Researcher: The target is a eukaryotic cyclin-like domain-containing protein.

Target sequence: MQKESRTVTLQNGKRRIQQLASQMNLNQHCVDTAFNFFKMAVSKQMTRGRKHTHVIAACLYLTCRAEKTPHMLLDFSDVLQVNVYTLGRTYLHLAKELCINLPDVGQ

Starting nanobody: QVQLQESGGGTVQPGGSLKLSCSAAPETNYRVVAMGWFRQAPGQEREFVAGITLGSGKIYYADSVKGRFTISRDNAMNAVYLQMNSVKAEDTAVYYCAALVTIRRGDYIYDEFYWGQGTQVTVSS

Modeller: However plausible they look, the structures and binding effects here are computed, not measured.

Researcher: Numbering each chain sequentially, the first design pairs the nanobody mutations p.Ala34Ile in CDR1 and p.Ile52Met in CDR2. What happens?

Modeller: Predicted binding is much weaker, so the starting nanobody remains the reference. Its Ala34 rests against the target's Tyr85, and the backbone of Ile52 hydrogen-bonds to that same tyrosine. The mutant has no reliable placement on the target. A bulkier residue at 34 may crowd Tyr85, but either mutation could be responsible.

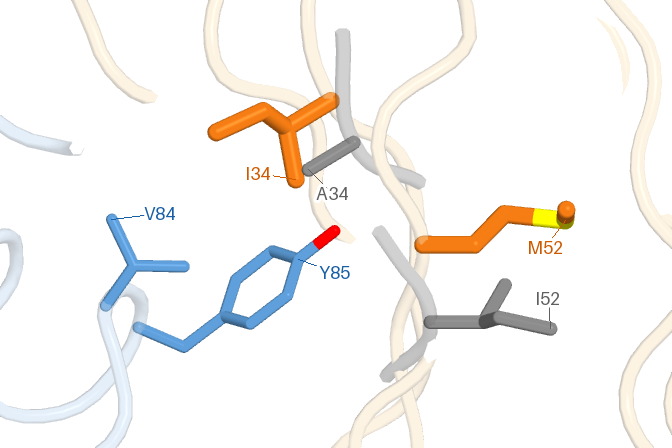
The p.Ala34Ile and p.Ile52Met sites by target Val84 and Tyr85, with old side chains gray, new ones orange and target residues blue. Throughout, dashed lines are the polar contacts of just the one model drawn; the description keeps to bonds found in a majority of the models.

Researcher: What about p.Phe113Trp in CDR3?

Modeller: Predicted binding is improved. Phe113 lies against the target's Leu73, Tyr85 and Gly88, and tryptophan keeps these while reaching Leu92. The larger ring probably covers this hydrophobic patch more fully, helped by the room a glycine leaves on a helix. Target Leu73 also trades a packing contact with nanobody Asp111 for one with Leu100. This design becomes the reference.

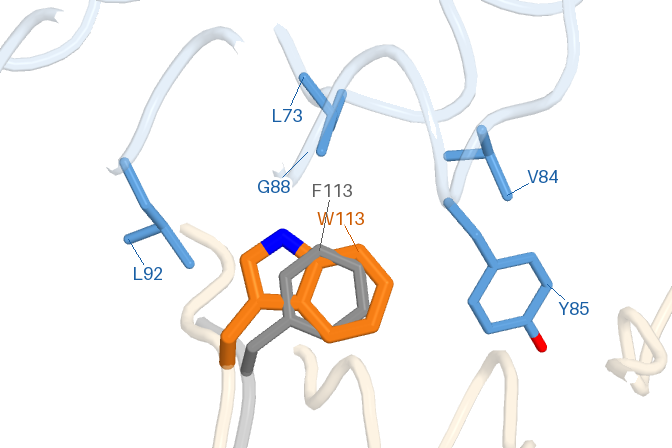
The p.Phe113Trp mutation among target Leu73, Val84, Tyr85, Gly88 and Leu92.

Researcher: And p.Gly51Lys in CDR2?

Modeller: It greatly reduces predicted binding and is dropped. Gly51 only grazes the target's Tyr85, and with lysine the complex cannot be modelled with confidence. Glycine has no side chain, so that slight contact may mark a space too tight for a long, charged residue.

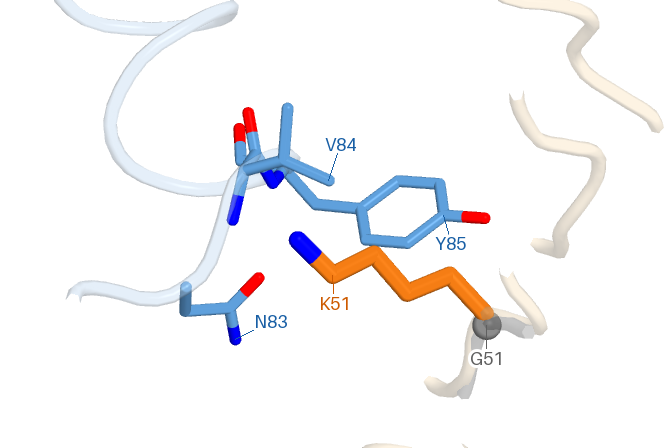
The p.Gly51Lys variant laid onto the reference pose, near target Asn83, Val84 and Tyr85.

Researcher: How do p.Thr28Pro and p.Val33Thr fare together in CDR1?

Modeller: Predicted binding is stronger, and both enter the reference. Position 28 has no lasting contact with the target as either residue. Val33 sits against target Leu74, which the similarly shaped but more polar threonine only brushes, and nanobody Leu100 loses its contact with target Leu73. These contacts don't explain the gain. Proline might stiffen the loop, but neither mutation can be credited alone.

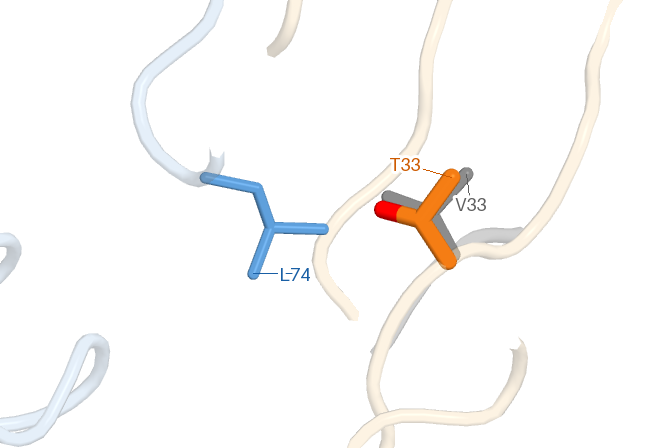
The p.Val33Thr mutation beside target Leu74.

Researcher: Does p.Thr33Asp, at that same position, make a difference?

Modeller: Predicted binding is essentially unchanged. Aspartate makes fuller contact with target Leu74 than threonine does, and nanobody Asp111 gains packing and a backbone hydrogen bond with target Tyr61, without a net benefit. Since even a charge is tolerated beside the leucine, position 33 seems not to need a hydrophobic residue. The reference keeps Thr33.

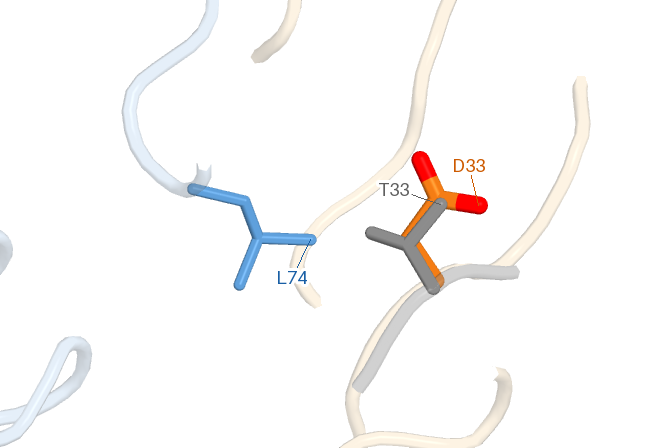
The p.Thr33Asp mutation beside target Leu74.

Researcher: What does p.Tyr60His do in CDR2?

Modeller: It makes predicted binding far weaker. Tyr60 leans on the target's Asn83 and Tyr85, whereas histidine retains only Asn83. New contacts from nanobody Thr53 to target Leu74 and from Asp111 to target Tyr61 don't compensate. The smaller, more polar ring probably leaves Tyr85 less well enclosed, and Tyr60 stays.

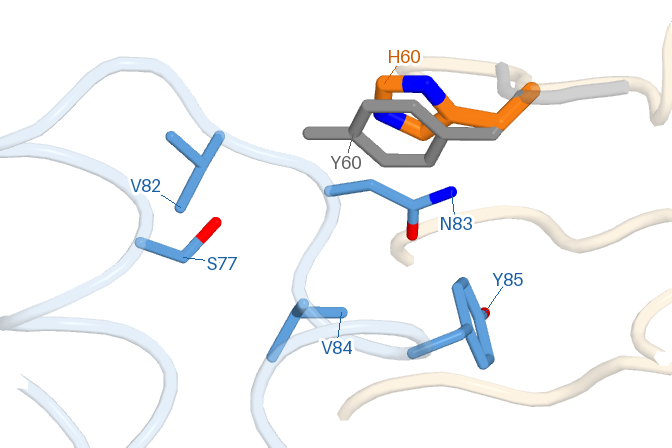
The p.Tyr60His mutation near target Ser77, Val82, Asn83, Val84 and Tyr85.

Researcher: Back at position 51, what about p.Gly51Glu?

Modeller: Predicted binding is sharply reduced, so the reference stands. Where glycine just skims target Tyr85, glutamate contacts Asn83 and Val84 and hydrogen-bonds to the backbone of Val84 and Tyr85. But the nanobody shifts. Its Met35 and Ile52 lose their backbone hydrogen bonds to Tyr85, its Tyr60 slides from Tyr85 toward target Gln81 and Val82, and its Leu100 meets Val84. The new bonds seem to come at the cost of the original fit. With both charges unfavorable here, size is the likelier problem.

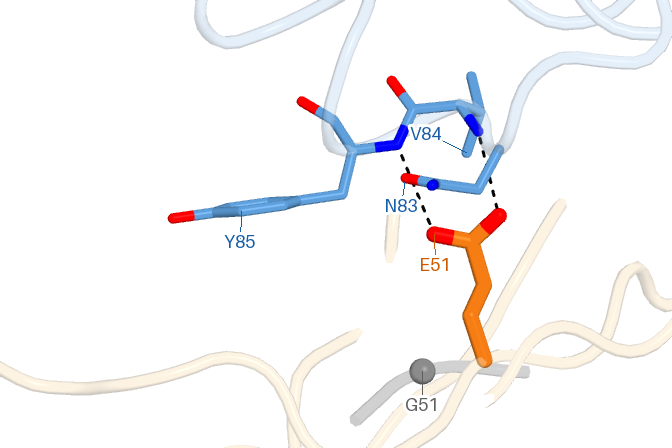
The p.Gly51Glu mutation by target Asn83, Val84 and Tyr85.

Researcher: And p.Gly36Arg in CDR1?

Modeller: Predicted binding is much weaker, and the mutation is discarded. Gly36 also lies at the very edge of contact with target Tyr85, and the arginine variant yields no dependable complex. A large, charged side chain plausibly takes up space that the tyrosine needs.

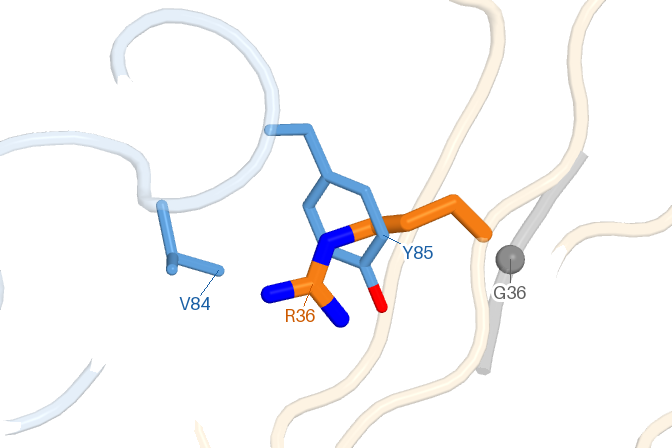
The p.Gly36Arg variant laid onto the reference pose, near target Val84 and Tyr85.

Researcher: Next come p.Met35Ile in CDR1 and p.Asp111Gly in CDR3.

Modeller: Together they greatly reduce predicted binding, and neither is kept. The backbone of Met35 hydrogen-bonds to target Tyr85. Asp111 hydrogen-bonds to target Tyr61 and the backbone of Leu73, bonds to Arg65 through its own backbone, and touches Met72. The mutant's position on the target is uncertain. Glycine would remove the side-chain bonds and could loosen CDR3, though a branched isoleucine at 35 may contribute too.

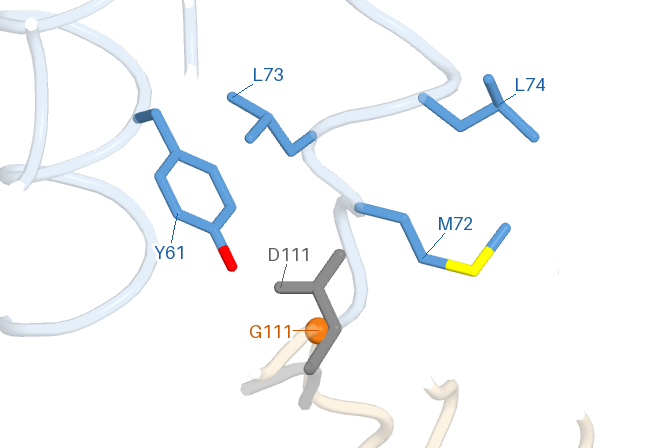
The p.Asp111Gly mutation near target Tyr61, Met72, Leu73 and Leu74.

Researcher: What of p.Leu100Ile with p.Tyr108Arg, both in CDR3?

Modeller: Predicted binding is far weaker than for the reference, which is retained. Leu100 contacts target Leu74, while Tyr108 hydrogen-bonds to target Arg65, including its backbone, and lies along Lys68. No trustworthy arrangement emerges for the mutant. Arginine would put a positive charge beside two positive target residues, so repulsion is plausible, but the altered branching at 100 could also matter.

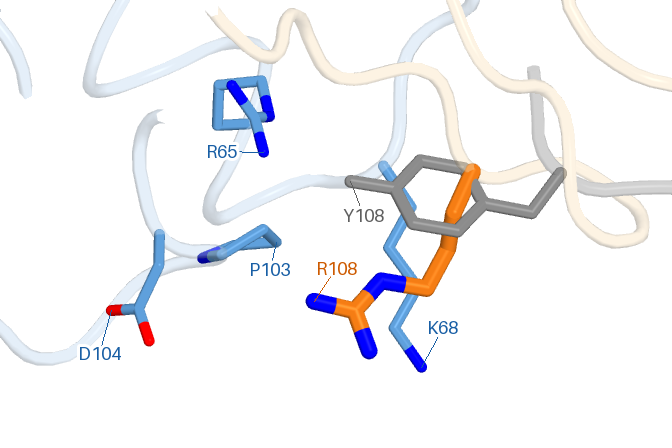
The p.Tyr108Arg mutation near target Arg65, Lys68, Pro103 and Asp104.

Researcher: How about p.Tyr60Ile in CDR2 with p.Tyr110Thr in CDR3?

Modeller: This pair leaves predicted binding greatly reduced and is set aside. In the reference, Tyr60 covers target Asn83 and Tyr85, and Tyr110 rests on target Arg65 and Val105. With both rings gone, the model cannot settle on a complex. Shorter, branched side chains probably cannot span these surfaces, though the pair doesn't show how the loss divides.

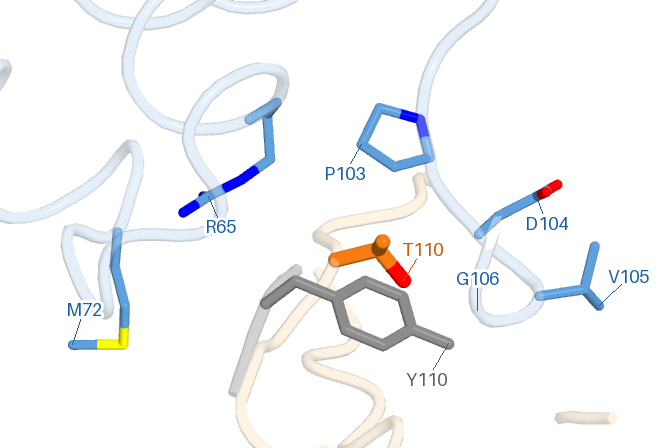
The p.Tyr110Thr mutation near target Arg65, Met72 and Pro103 through Gly106.

Researcher: And p.Tyr110Asn on its own?

Modeller: Predicted binding is much weaker, so Tyr110 stays. Asparagine keeps the contact with target Val105 but loses Arg65. Farther away, nanobody Ile52 and Tyr60 lose their hold on target Tyr85, and Glu45 loses a salt bridge with target Arg89. New contacts from nanobody Gly36, Phe48 and Thr53 don't make up for it. An aromatic face suits arginine's flat, charged end, and that pairing may help seat the whole nanobody.

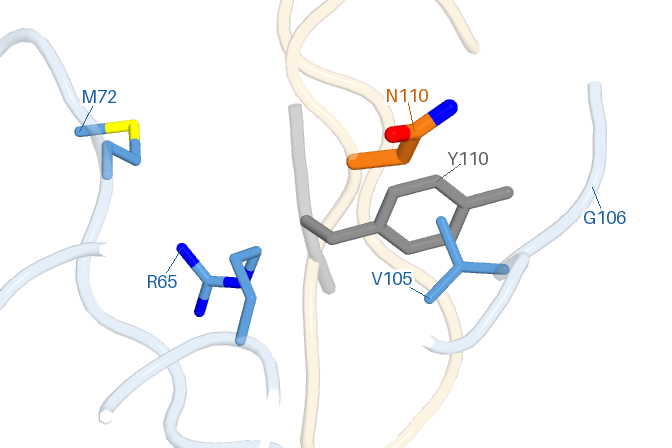
The p.Tyr110Asn mutation near target Arg65, Met72, Val105 and Gly106.

Researcher: What happens with p.Thr102Ile in CDR3?

Modeller: Predicted binding is much stronger, making this the new reference. Thr102 hardly reaches target Met72, while isoleucine settles against it. Replacing a hydroxyl with more hydrocarbon probably suits the nonpolar methionine. Nanobody Tyr110 also gains contact with target Pro103, and Asp111 gains contact with target Leu73 and a backbone hydrogen bond to Tyr61, although Leu100 eases away from target Leu74. The benefit may therefore involve the seating of the whole loop.

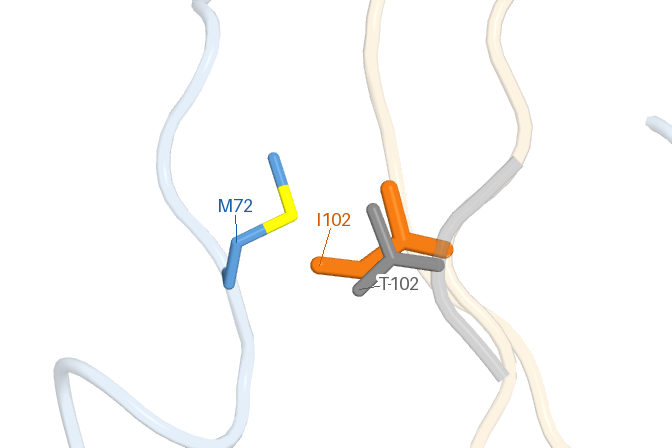
The p.Thr102Ile mutation beside target Met72.

Researcher: How does p.Gly51Lys behave in this background?

Modeller: Again, predicted binding is far weaker. Gly51 still just skirts target Tyr85, and lysine again leaves the docking unresolved. The change in CDR3 apparently does nothing to make room here, so glycine remains.

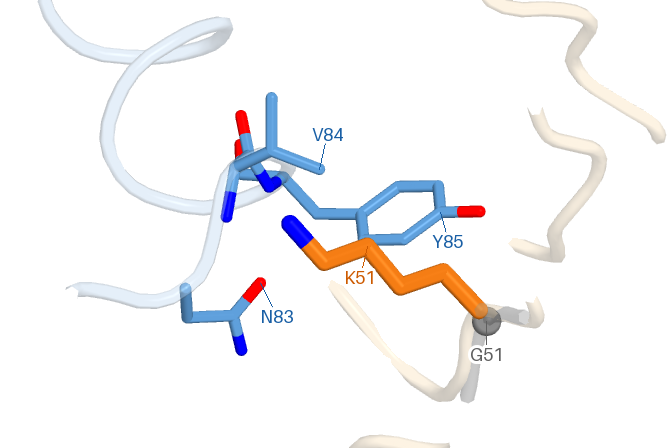
The p.Gly51Lys variant laid onto the current reference pose, near target Asn83, Val84 and Tyr85.

Researcher: What about p.Leu100Lys and p.Tyr110Phe together?

Modeller: They sharply reduce predicted binding, and the reference holds. Leu100 now lightly touches target Leu74 and Val84. Tyr110 lies against target Arg65, Pro103 and Asp104, and hydrogen-bonds to Asp104. The mutant has no convincing bound arrangement. Lysine would bring charge into nonpolar surroundings, and phenylalanine lacks tyrosine's hydrogen-bonding hydroxyl. Either could hurt, so this doesn't establish that the hydroxyl is essential.

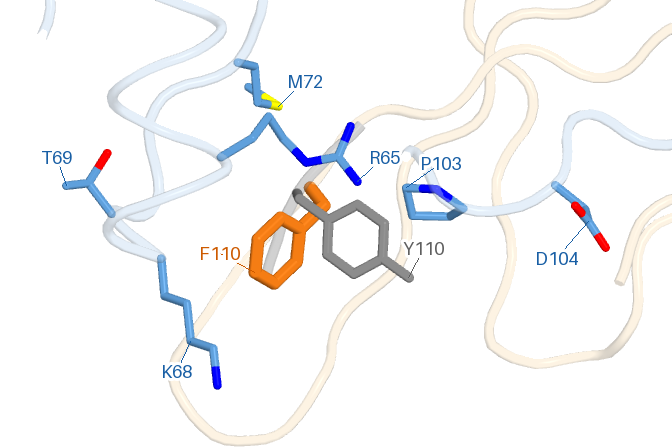
The p.Tyr110Phe mutation near target Arg65, Lys68, Thr69, Met72, Pro103 and Asp104.

Researcher: And p.Ile52Pro in CDR2?

Modeller: Predicted binding is about the same, and the reference keeps Ile52. The backbone hydrogen bond to target Tyr85 survives, presumably through the carbonyl, since proline has no amide hydrogen. Nanobody Ala34 and Gly36 gain interactions with Tyr85, while Lys58 loses its salt bridge with target Asp78 and Ile102 loses contact with target Met72. These changes may offset one another. Position 52 seems to contribute mainly through its backbone.

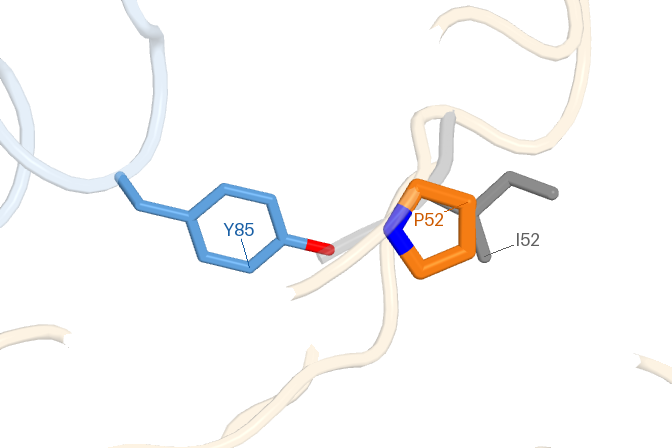
The p.Ile52Pro mutation beside target Tyr85.

Researcher: What does p.Leu100His do alone?

Modeller: It makes predicted binding much weaker and is not carried forward. Leucine has only marginal contact with target Leu74 and Val84, yet with histidine no credible complex forms in the model. Such light contacts don't readily explain so large a loss. Leucine's particular shape may support CDR3, which would also fit the paired designs containing isoleucine or lysine here.

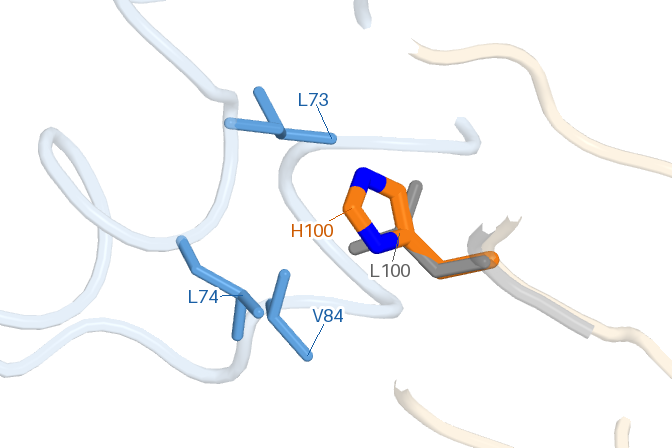
The p.Leu100His mutation near target Leu73, Leu74 and Val84.

Researcher: How do p.Ile109Tyr and p.Tyr114His in CDR3 fare?

Modeller: Predicted binding is greatly reduced, and both are dropped. Position 109 contacts target Met72 as either residue. Tyr114 hydrogen-bonds to target Asp104 and rests against Asp104 and Gln107, but histidine has no stable target contact. Asp104 also loses its salt bridge with nanobody Arg105 and its hydrogen bond with Tyr110, which parts from target Pro103. This suggests the shorter histidine unravels the network around Asp104, though the bulkier Tyr109 could also displace the loop.

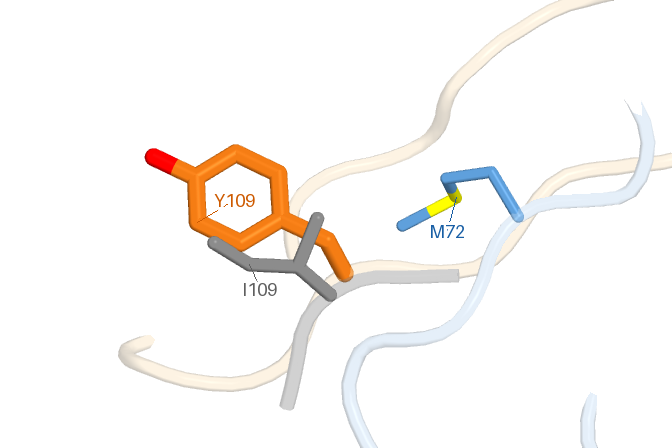
The p.Ile109Tyr mutation beside target Met72.

Researcher: Which design is best overall?

Modeller: The one carrying p.Thr28Pro, p.Val33Thr, p.Thr102Ile and p.Phe113Trp. Its predicted binding is much stronger than the starting nanobody's, and its interface is modelled with confidence.

Final sequence: QVQLQESGGGTVQPGGSLKLSCSAAPEPNYRVTAMGWFRQAPGQEREFVAGITLGSGKIYYADSVKGRFTISRDNAMNAVYLQMNSVKAEDTAVYYCAALVIIRRGDYIYDEWYWGQGTQVTVSS

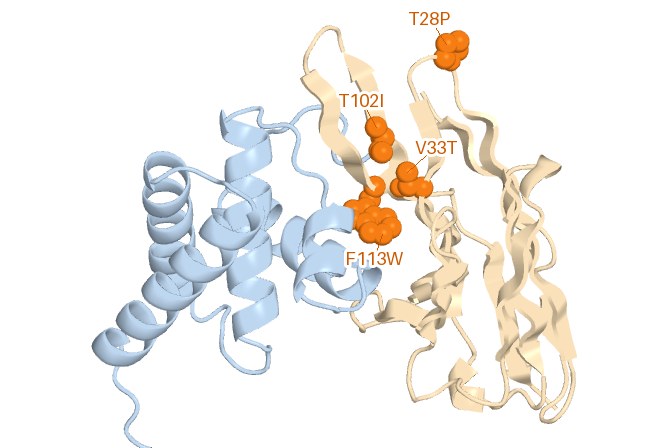
The whole final complex, with the target pale blue, the nanobody pale orange and side chains that differ from the start as orange spheres.

Researcher: What does this target want from a binder?

Modeller: The predictions favor a close enclosure for target Tyr85, formed by nanobody Phe38, Phe48 and Tyr60 and backbone hydrogen bonds from positions 35 and 52. They favor keeping glycine at 36 and 51, where long, charged side chains are poorly tolerated despite appearing to offer extra contact.

In CDR3, they favor fuller hydrophobic coverage: tryptophan at 113 over target Leu73, Tyr85, Gly88 and Leu92, and isoleucine at 102 beside target Met72. Leucine is preferred at 100 and tyrosine at 110, against target Arg65 and Asp104. Asp111 bonding to target Tyr61, Tyr108 beside target Arg65 and Lys68, and Tyr114 at target Asp104 also look worth keeping, though the evidence comes from paired mutations. Glu112 supplies a salt bridge to target Arg65 but is untested. Positions 33 and 52 allow some variation.

The changes to avoid, by these predictions, are crowding Tyr85, shrinking the rings at 60 or 110, and probably adding positive charge beside the target's Arg65 and Lys68.